# Nanobody mutations at the surface of a Bacillales DUF4258 protein

A lone tyrosine, next to an arginine on a loop, was the only aromatic residue in the site examined here. The site belonged to a DUF4258 domain-containing protein from Bacillales, and the binder was a nanobody (VHH). All structures and outcomes described here were computed rather than measured.

Target sequence, possibly one domain of the protein: MTTDKVLVVLKKSHELNKLKQAVTGEKGAIIAGRHTKERYSTRGYFENDISSCLLTGEIVEIKEGYNSRYKKTCRNLTVEGVDEDGNYIICIFSEISKRKNIYNVVTLMPPCDRKRFGKLVA

Starting nanobody: DVQLVESGGGLVQAGGSLGLSCAASGTIDKILIVGWYRQAPGKQREMVATSYSGGTTEYADSAKGRFTISRDNAKNTVYLQMNSLKPEDTAVYYCNYAILLPDYIVGDYWGQGTQVTVSS

The predicted pose of the binder on its target:
């Protein structure tokens, strides 16, 4: 493993640990809006699937994007893991405050690529 | 909307103690994170103490062992007990709340600040 690849792994592991601390409220918070909750509930997901994804998964992408709810550019973190039923799930979080470790849930969804993420769910 | 009311600042001799309080009122769904920050003349605002909803507290190195953050959830009030005060603790102290609003947006609110002056 090259030095650059080791540093990337360590940075992603650190970022994942921050999300884990936020989902429990130990340090930070993860918040989902009403419309977001309605959308993922229609797909059969619940709050414990977020926790399951974080405990079993890894960050697969971090990229900047505009967050219209908070009217600012935020880092978006994509986590791939398994839900409470053992199915692959993707959770996307928007970093609202780095200092306070606060994240907003963007979406919960099944993977789109069967080869990489297992079965495509919808 | 949300309003913060700070109290407890003042002048105190080195080695003394001072208690700060900050009460939040208004339309609040849940208080997520509360804390105290300070800004001394010519310096950047810095975190002093933070209380997370899960029960964890965090302190700046300069405050550990001397300052205690506490919270009364029934009154939506955060406190900072400052003991063994030093002249370098002289600053304007700000309370800060991260609050879940009824529309599930997190609002970030700051008090107006209270002066703490520690004389040698």
């Amino acid at each position: 493993m090259t030095t650059d690849k080791v540093l990337v792994v360590l940075k992603k592991s650190h970022e994942l640990n921050k999300l884990k601390q936020a989902v429990t409220g130990e340090k930070g918070a993860i918040i989902a809006g009403r419309h977001t909750k309605e959308r993922y509930s229609t797909r059969g997901y619940f709050e414990n699937d977020i926790s399951s994804c974080l405990l079993t998964g890894e960050i697969v992408e971090i990229k900047e994007g505009y967050n219209s709810r908070y009217k600012k550019t935020c880092r978006n973190l994509t986590v791939e893991g398994v839900d409470e039923d053992g199915n692959y799930i993707i959770c996307i979080f928007s970093e609202i405050s780095k200092r306070k470790n606060i994240y907003n849930v963007v979406t919960l969804m099944p993977p789109c690529d069967r080869k990489r993420f297992g079965k495509l769910v919808a | 909307d949300v309003q913060l009311v700070e109290s407890g600042g003042g002048l105190v001799q080195a080695g003394g103690s001072l208690g700060l309080s900050c009460a939040a009122s208004g339309t609040i769904d849940k208080i997520l994170i509360v804390g105290w920050y300070r800004q001394a003349p010519g310096k950047q605002r810095e975190m002093v103490a933070t209380s997370y909803s899960g029960g964890t507290t965090e302190y700046a190195d300069s405050a550990k062992g001397r300052f205690t953050i506490s919270r009364d959830n029934a009154k939506n009030t955060v406190y900072l007990q400052m003991n063994s005060l030093k002249p370098e603790d002289t600053a304007v102290y700000y309370c800060n709340y991260a609050i879940l609003l009824p529309d599930y947006i997190v609002g970030d609110y700051w008090g107006q600040g209270t002066q703490v002056t520690v004389s040698s």

Residues are numbered sequentially along each chain, without an antibody numbering scheme. In the starting model, the binder's CDR3 loop lay against the target's Arg69 and Tyr70, and its CDR2 covered the target loop from Gly25 to Gly28. CDR1 met the target's Ile31, Gly28, Lys100 and Ile102. Each round mutated the binder and was compared with the parent, the best design up to that point.

## CDR1 and the surrounding loops

In round 1, Lys30→Ser pushed predicted binding upward. Neither the lysine nor the serine at this CDR1 position kept a steady contact with the target, so the contacts did not explain the gain. Removing a positive charge may have suited a site rich in lysine and arginine. The variant became the parent.

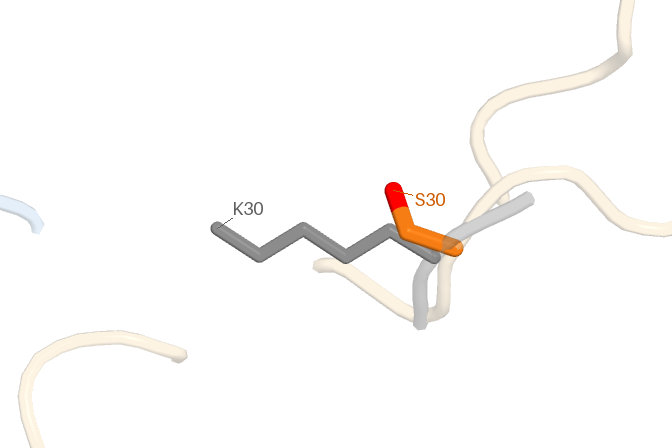
Lys30→Ser, with no target residue near enough to draw; close-ups show old side chains in gray, new ones in orange and target residues in blue. Each close-up shows one of several predicted models, with close polar atoms joined by dashes; the text goes by what most predictions agree on, which may be fewer bonds.

With Ile33→Thr/Glu58→Tyr/Val106→Ile in round 2, predicted binding weakened sharply, and the variant could not be placed reliably on the target. In the parent, binder Ile33 rested against target Gly28, Lys100 and Ile102, and binder Glu58 formed a salt bridge with target Lys27. Binder Val106 lay against target Ile31 and Ile102, its backbone hydrogen-bonded to target Tyr70. The mutations added polarity, removed a charge and added bulk, respectively, but their effects could not be separated.

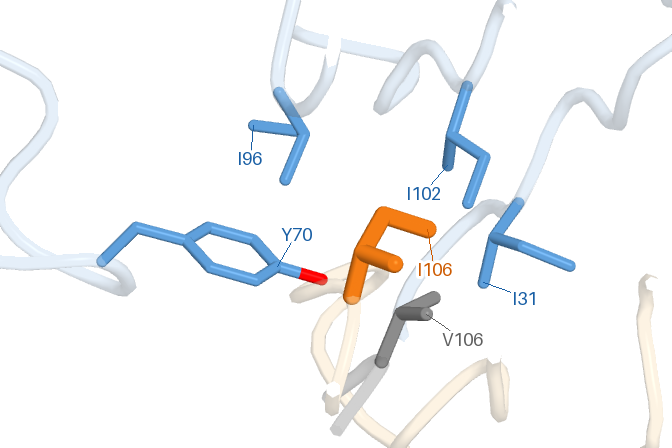
Val106→Ile, laid onto the parent's pose, with target Ile31, Tyr70, Ile96 and Ile102.

When Ser53→Ile was present, in round 3, the binder's predicted hold on the target stayed about the same. This CDR2 serine only grazed target Gly25, and the isoleucine grazed Gly25 and Gly28, while binder Thr56 gained contact with target Lys27. The larger side chain apparently found little surface to bury. The parent was retained.

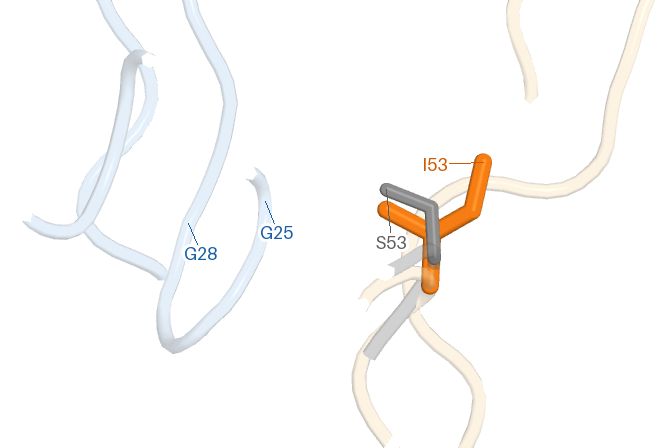
Ser53→Ile beside target Gly25 and Gly28.

In round 4, Ile33→Leu/Asn96→Tyr/Val106→Tyr drove predicted binding far down, leaving no dependable model of the complex. Binder Asn96, in CDR3, had hydrogen-bonded to target Lys100, and binder Ile33 and Val106 had both leaned on target Ile102. Aromatic rings may have been too large for the spaces left by asparagine and valine, although no single mutation could be blamed.

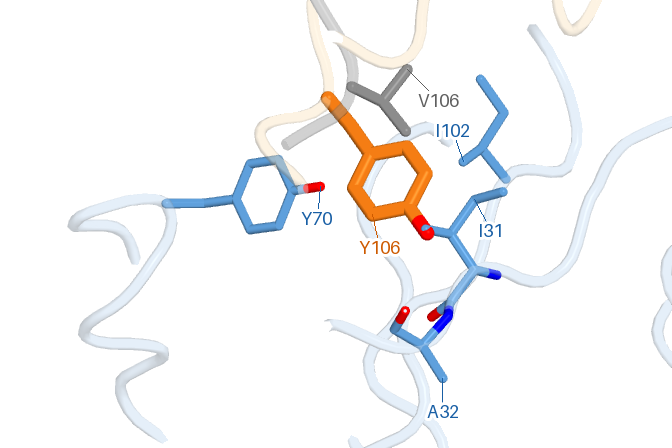
Val106→Tyr, laid onto the parent's pose, with target Ile31, Ala32, Tyr70 and Ile102.

## CDR3 and the target's tyrosine loop

With Ile33→Gln/Tyr104→Asn/Ile105→Asp in round 5, predicted binding fell steeply. Binder Gln33 hydrogen-bonded to the backbone of target Lys100 but lacked the isoleucine's contacts with Gly28 and Ile102. The binder's new Asn104 hydrogen-bonded to the target's Tyr70 and Asn104. However, binder Asp105 merely brushed target Tyr70, where isoleucine had lain against both Arg69 and Tyr70, and binder Val106 lost its contact with target Ile31 and its bond to Tyr70. The new polar contacts seemed a poor exchange for nonpolar packing.

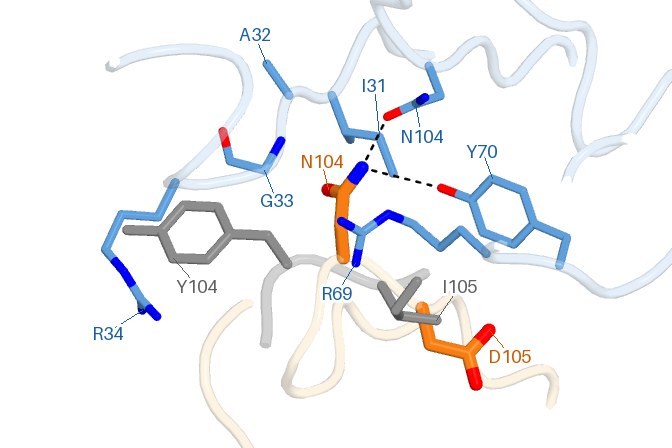
Tyr104→Asn/Ile105→Asp among target Ile31, Gly33, Arg34, Arg69, Tyr70 and Asn104.

Once Leu32→Val/Asn96→His/Ile105→Val was introduced in round 6, the predicted hold loosened greatly, and no trustworthy binding arrangement emerged. The mutations shortened the binder side chains that had met target Ile31 (position 32) and target Arg69 and Tyr70 (position 105). They also replaced the asparagine bonded to target Lys100. Any of these changes could have contributed.

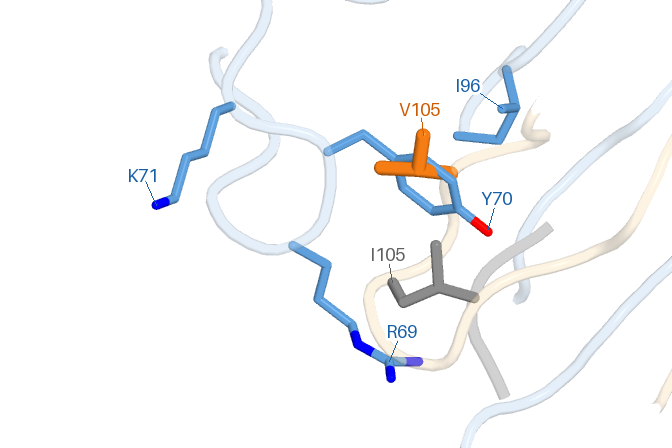
Ile105→Val, laid onto the parent's pose, with target Arg69, Tyr70, Lys71 and Ile96.

In round 7, Ile33→Val/Tyr104→Gly/Ile105→Leu left predicted binding essentially unmoved. Binder Val33 still met target Lys100 and Ile102, and binder Leu105 still met target Arg69 and Tyr70. Glycine gave up the tyrosine's packing against target Gly33 and Arg34, while binder Leu32 and Thr56 gained contact with target Ala29 and Lys27, respectively. The ring at binder position 104 thus appeared dispensable in this combination, which kept positions 33 and 105 aliphatic. The parent was unchanged.

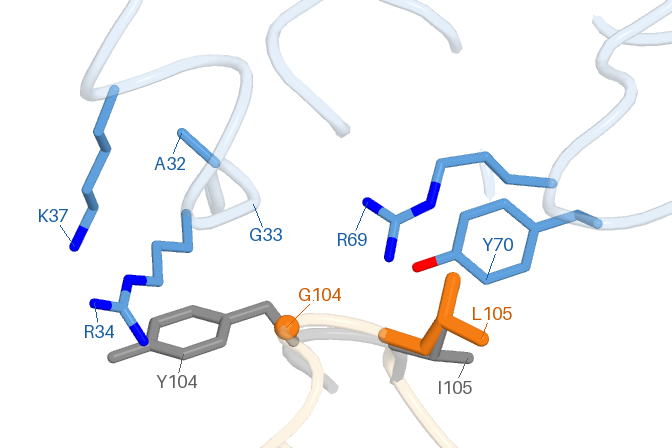
Tyr104→Gly/Ile105→Leu near target Gly33, Arg34, Arg69 and Tyr70.

## CDR2 against the target backbone

With Gly54→Leu in round 8, predicted binding weakened severely. Binder Gly54 had made a backbone-to-backbone hydrogen bond with target Gly25. Leucine touched target Thr24 and Gly25 but lacked that bond, and binder Thr56 and Ala98 lost their packing against target Glu26 and Lys100, respectively. A bulky side chain probably hindered the close approach of the two backbones.

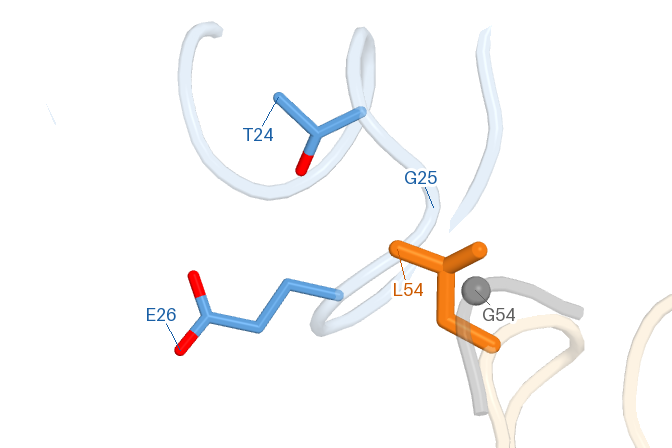
Gly54→Leu beside target Thr24, Gly25 and Glu26.

## The tip of CDR3

With Val34→Ala/Tyr104→Gly/Ile105→Trp in place, in round 9, the predicted hold tightened. Binder Trp105 kept the isoleucine's contacts with target Arg69 and Tyr70 and extended to target Ile31, Gly33 and Asn104, a mixed surface plausibly suited to a broad indole ring. Binder Gly104 touched the target only lightly, and binder position 34 in CDR1 had no steady contact before or after.

Binder Asp103 gained a backbone-to-backbone hydrogen bond with target Arg34 and exchanged its backbone bond to target Arg69 for a salt bridge. Binder Leu32 and Ala98 lost contact with target Ile31 and Lys100, respectively. This round alone could not apportion the gain, and all three mutations were carried into the new parent.

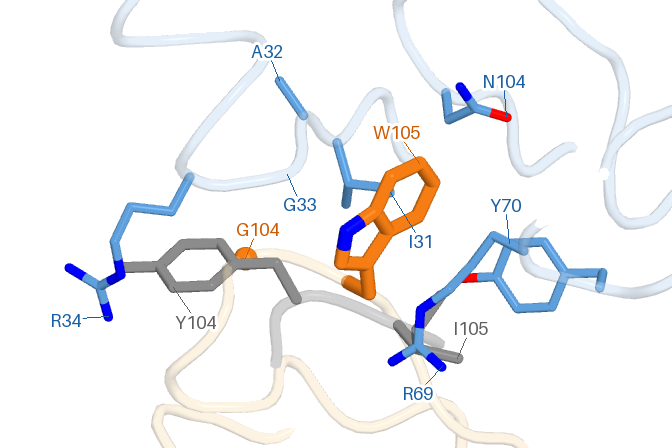
Tyr104→Gly/Ile105→Trp with target Ile31, Gly33, Arg34, Arg69, Tyr70 and Asn104.

In round 10, Gly104→Arg sent predicted binding sharply downward, and the variant found no reliable position on the target. The binder's glycine had skimmed the target from Ile31 to Arg34. A long, positive side chain may have crowded this stretch or been repelled by target Arg34.

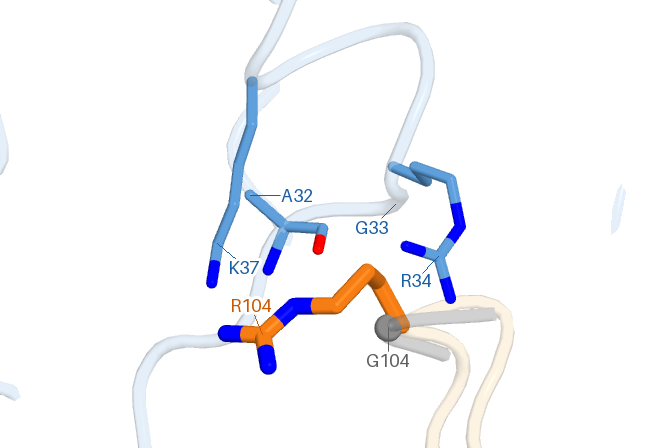
Gly104→Arg, laid onto the parent's pose, with target Ala32, Gly33, Arg34 and Lys37.

With Gly54→Ser/Leu100→Gln/Gly104→Gln in round 11, predicted binding dropped substantially. Binder Ser54 kept the backbone bond to target Gly25 and added a side-chain bond. Binder Gln100 met target Ile31 more fully than leucine had, and binder Gln104 touched target Gly33 and bonded through its backbone to Tyr70. However, binder Asp103 lost its links to target Arg34 and Arg69, and the binder's framework Tyr37 left target Arg99. The local gains apparently did not offset these losses.

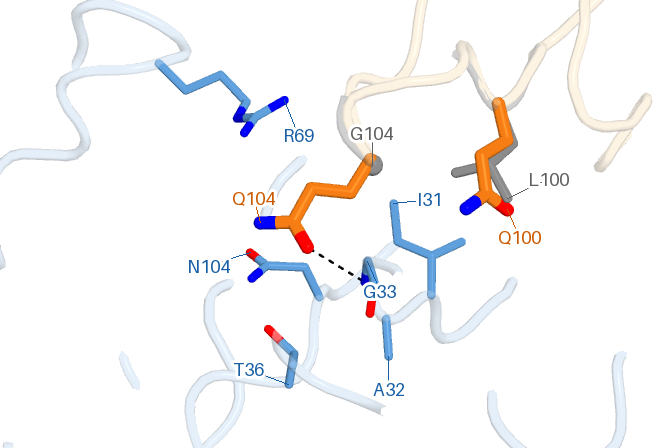
Leu100→Gln/Gly104→Gln, with the parent laid onto the new pose, near target Ile31, Gly33, Arg69 and Asn104.

When the binder carried Leu101→Ile, in round 12, its predicted hold loosened considerably. The leucine had only glanced off target Arg69, and the isoleucine made no steady contact. Binder Asp108 gained a salt bridge with target Arg99, but binder Tyr37 lost that arginine, and binder Asp103 again lost both of its links. Branching next to the backbone may have altered the shape of CDR3.

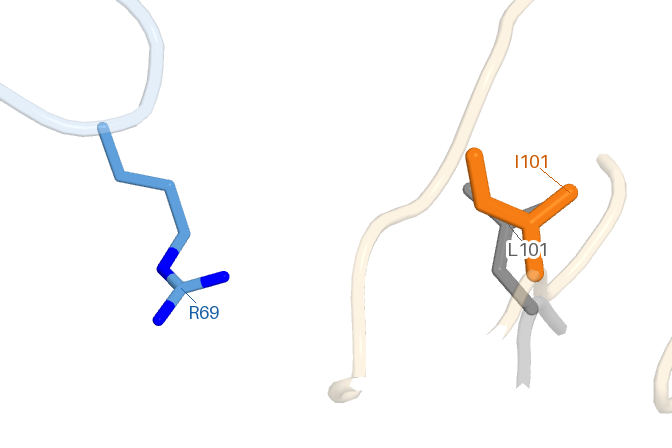
Leu101→Ile near target Arg69.

In round 13, Ser53→Tyr/Asn96→Ser/Trp105→Asp pushed predicted binding far lower, with no convincing placement of the binder. Aspartate was too small to cover the tryptophan's surface between target Ile31 and Tyr70, and serine may have been too short to reach target Lys100. Tyrosine added bulk near target Gly25. The individual costs remained unresolved.

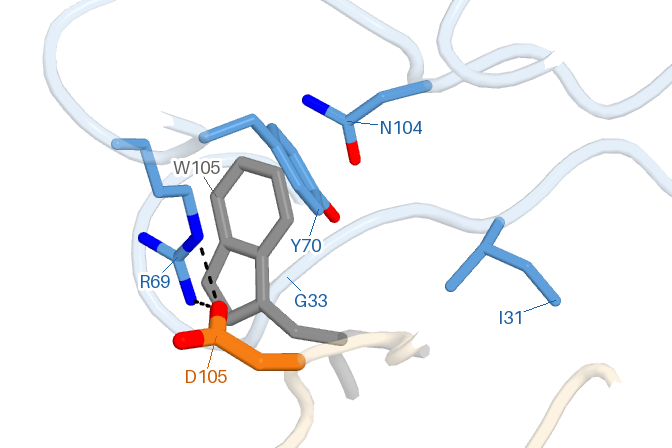
Trp105→Asp with target Ile31, Gly33, Arg69, Tyr70 and Asn104.

## Around the target's isoleucines

With Val106→Ile alone, in round 14, predicted binding weakened greatly. In this parent, binder Val106 contributed a backbone hydrogen bond to target Tyr70. Isoleucine instead pressed against target Ile31 and Ile102, while binder Trp105 lost target Gly33 and Asn104 and binder Tyr37 lost target Arg99. The extra carbon seemed to gain packing at the expense of the neighboring tryptophan.

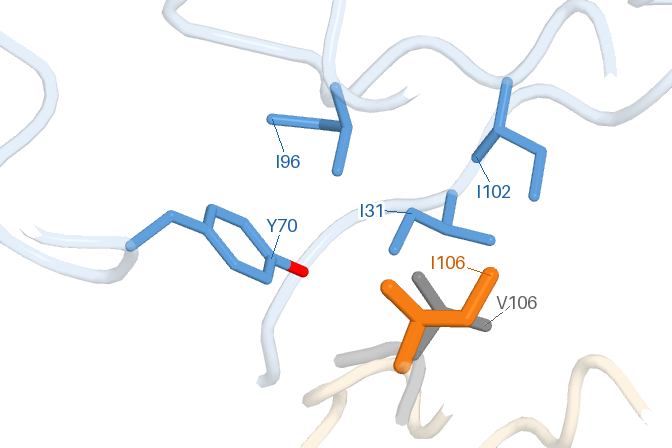
Val106→Ile with target Ile31, Tyr70, Ile96 and Ile102.

When Ile33→Tyr was present, in round 15, the predicted hold slackened sharply. Binder Tyr33 kept contact with target Lys100 but not Gly28 or Ile102. Binder Leu32 and Ala98 regained their contacts, but binder Tyr37, Tyr52 and Asp103 lost target Arg99, Gly28 and Arg34, respectively. The ring probably fitted poorly in a space suited to a compact aliphatic group.

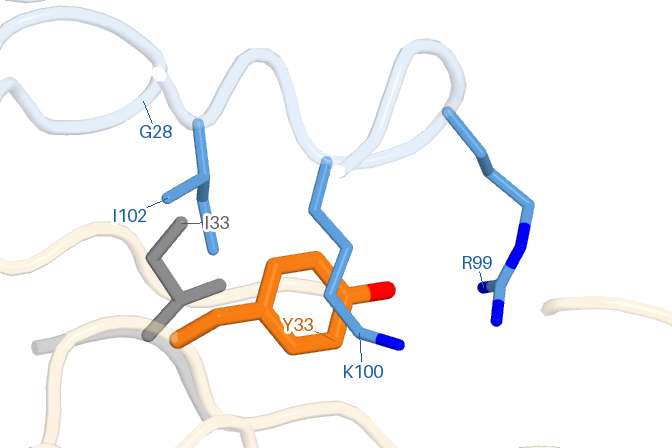
Ile33→Tyr with target Gly28, Arg99, Lys100 and Ile102.

## CDR3 beside the target's arginines

In round 16, Trp105→Gln pushed predicted binding downward. Of the tryptophan's target partners, glutamine retained only Arg69. Binder Asp103 reverted to a backbone bond with target Arg69, losing the salt bridge and the bond to Arg34, and binder Tyr37 left target Arg99. This single mutation supported a real contribution from the indole in the model, probably through its broad packing surface.

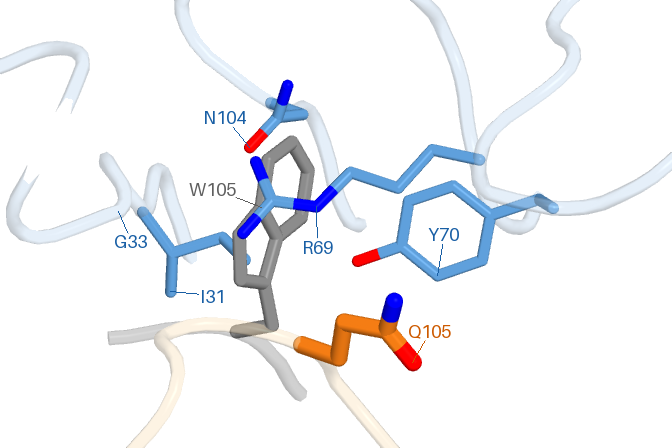
Trp105→Gln with target Ile31, Gly33, Arg69, Tyr70 and Asn104.

With Gly104→Ser in round 17, predicted binding fell a long way. Like glycine, serine touched the target only lightly, yet binder Asp103 reverted in the same way and binder Tyr37 lost target Arg99. That so small a side chain was this costly suggested that the loop needed glycine's backbone freedom or its lack of bulk.

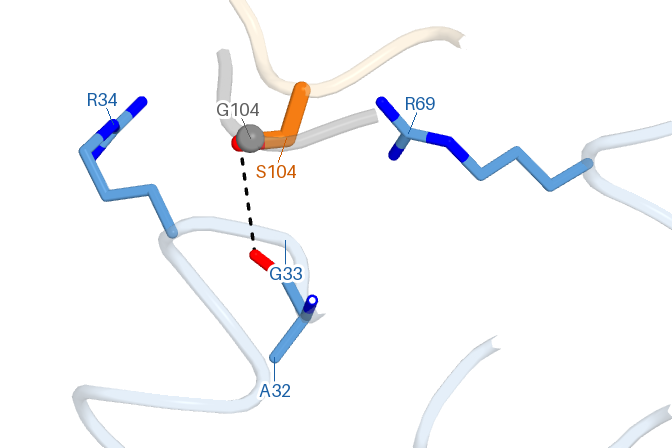
Gly104→Ser near target Ala32, Gly33, Arg34 and Arg69.

When Gly104→Tyr restored the starting residue in round 18, the predicted hold loosened greatly. The tyrosine again lay against target Gly33 and Arg34, but binder Trp105 lost target Gly33 and Asn104, and binder Asp103 lost its bond to target Arg34. Tyrosine had been tolerated beside binder Ile105, so the preference for glycine probably depended on the neighboring tryptophan.

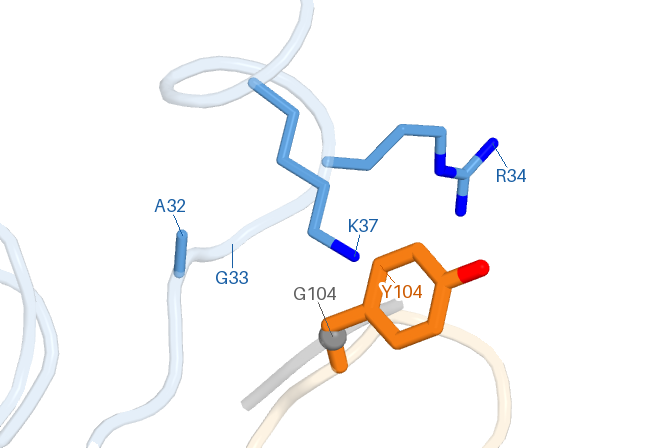
Gly104→Tyr near target Ala32, Gly33, Arg34 and Lys37.

## What the target favored

The best design was the round 9 variant, carrying Lys30→Ser/Val34→Ala/Tyr104→Gly/Ile105→Trp. Its predicted binding was far better than that of the starting nanobody, and its interface was modelled with moderate confidence.

Final nanobody: DVQLVESGGGLVQAGGSLGLSCAASGTIDSILIAGWYRQAPGKQREMVATSYSGGTTEYADSAKGRFTISRDNAKNTVYLQMNSLKPEDTAVYYCNYAILLPDGWVGDYWGQGTQVTVSS

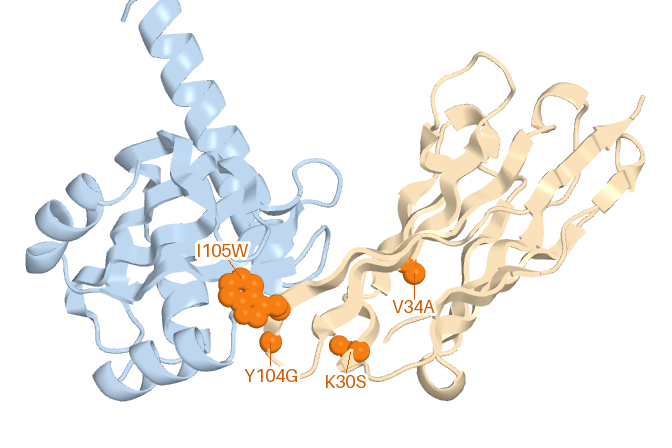
The final complex, with the target in pale blue, the binder in pale orange and side chains that differ from the start as orange spheres.

In CDR3, the predictions favored tryptophan at binder position 105, spanning target Ile31, Gly33, Arg69, Tyr70 and Asn104, with glycine before it and valine after it. This arrangement accompanied a salt bridge from binder Asp103 to target Arg69 and backbone bonds from binder Pro102 and Asp103 to target Arg34. Serine was preferred to lysine at binder position 30, whereas Ala34 was never tested alone.

Elsewhere, they favored a compact aliphatic residue at binder position 33, against target Lys100 and Ile102, and glycine rather than leucine at position 54, against target Gly25. Binder Tyr52 and Thr56 covered the adjoining target loop, and binder Tyr37 met target Arg99. Binder Glu58 paired with target Lys27, and binder Asn96 and Asp108 with target Lys100, although the value of these polar contacts was not isolated.

The predictions argued against a side chain at binder position 104 beside the tryptophan, small polar residues at 105, isoleucine at 101 or 106, and bulk at 33 or 54. New contacts generally did not help when they displaced the tryptophan or broke the backbone bonds already in place.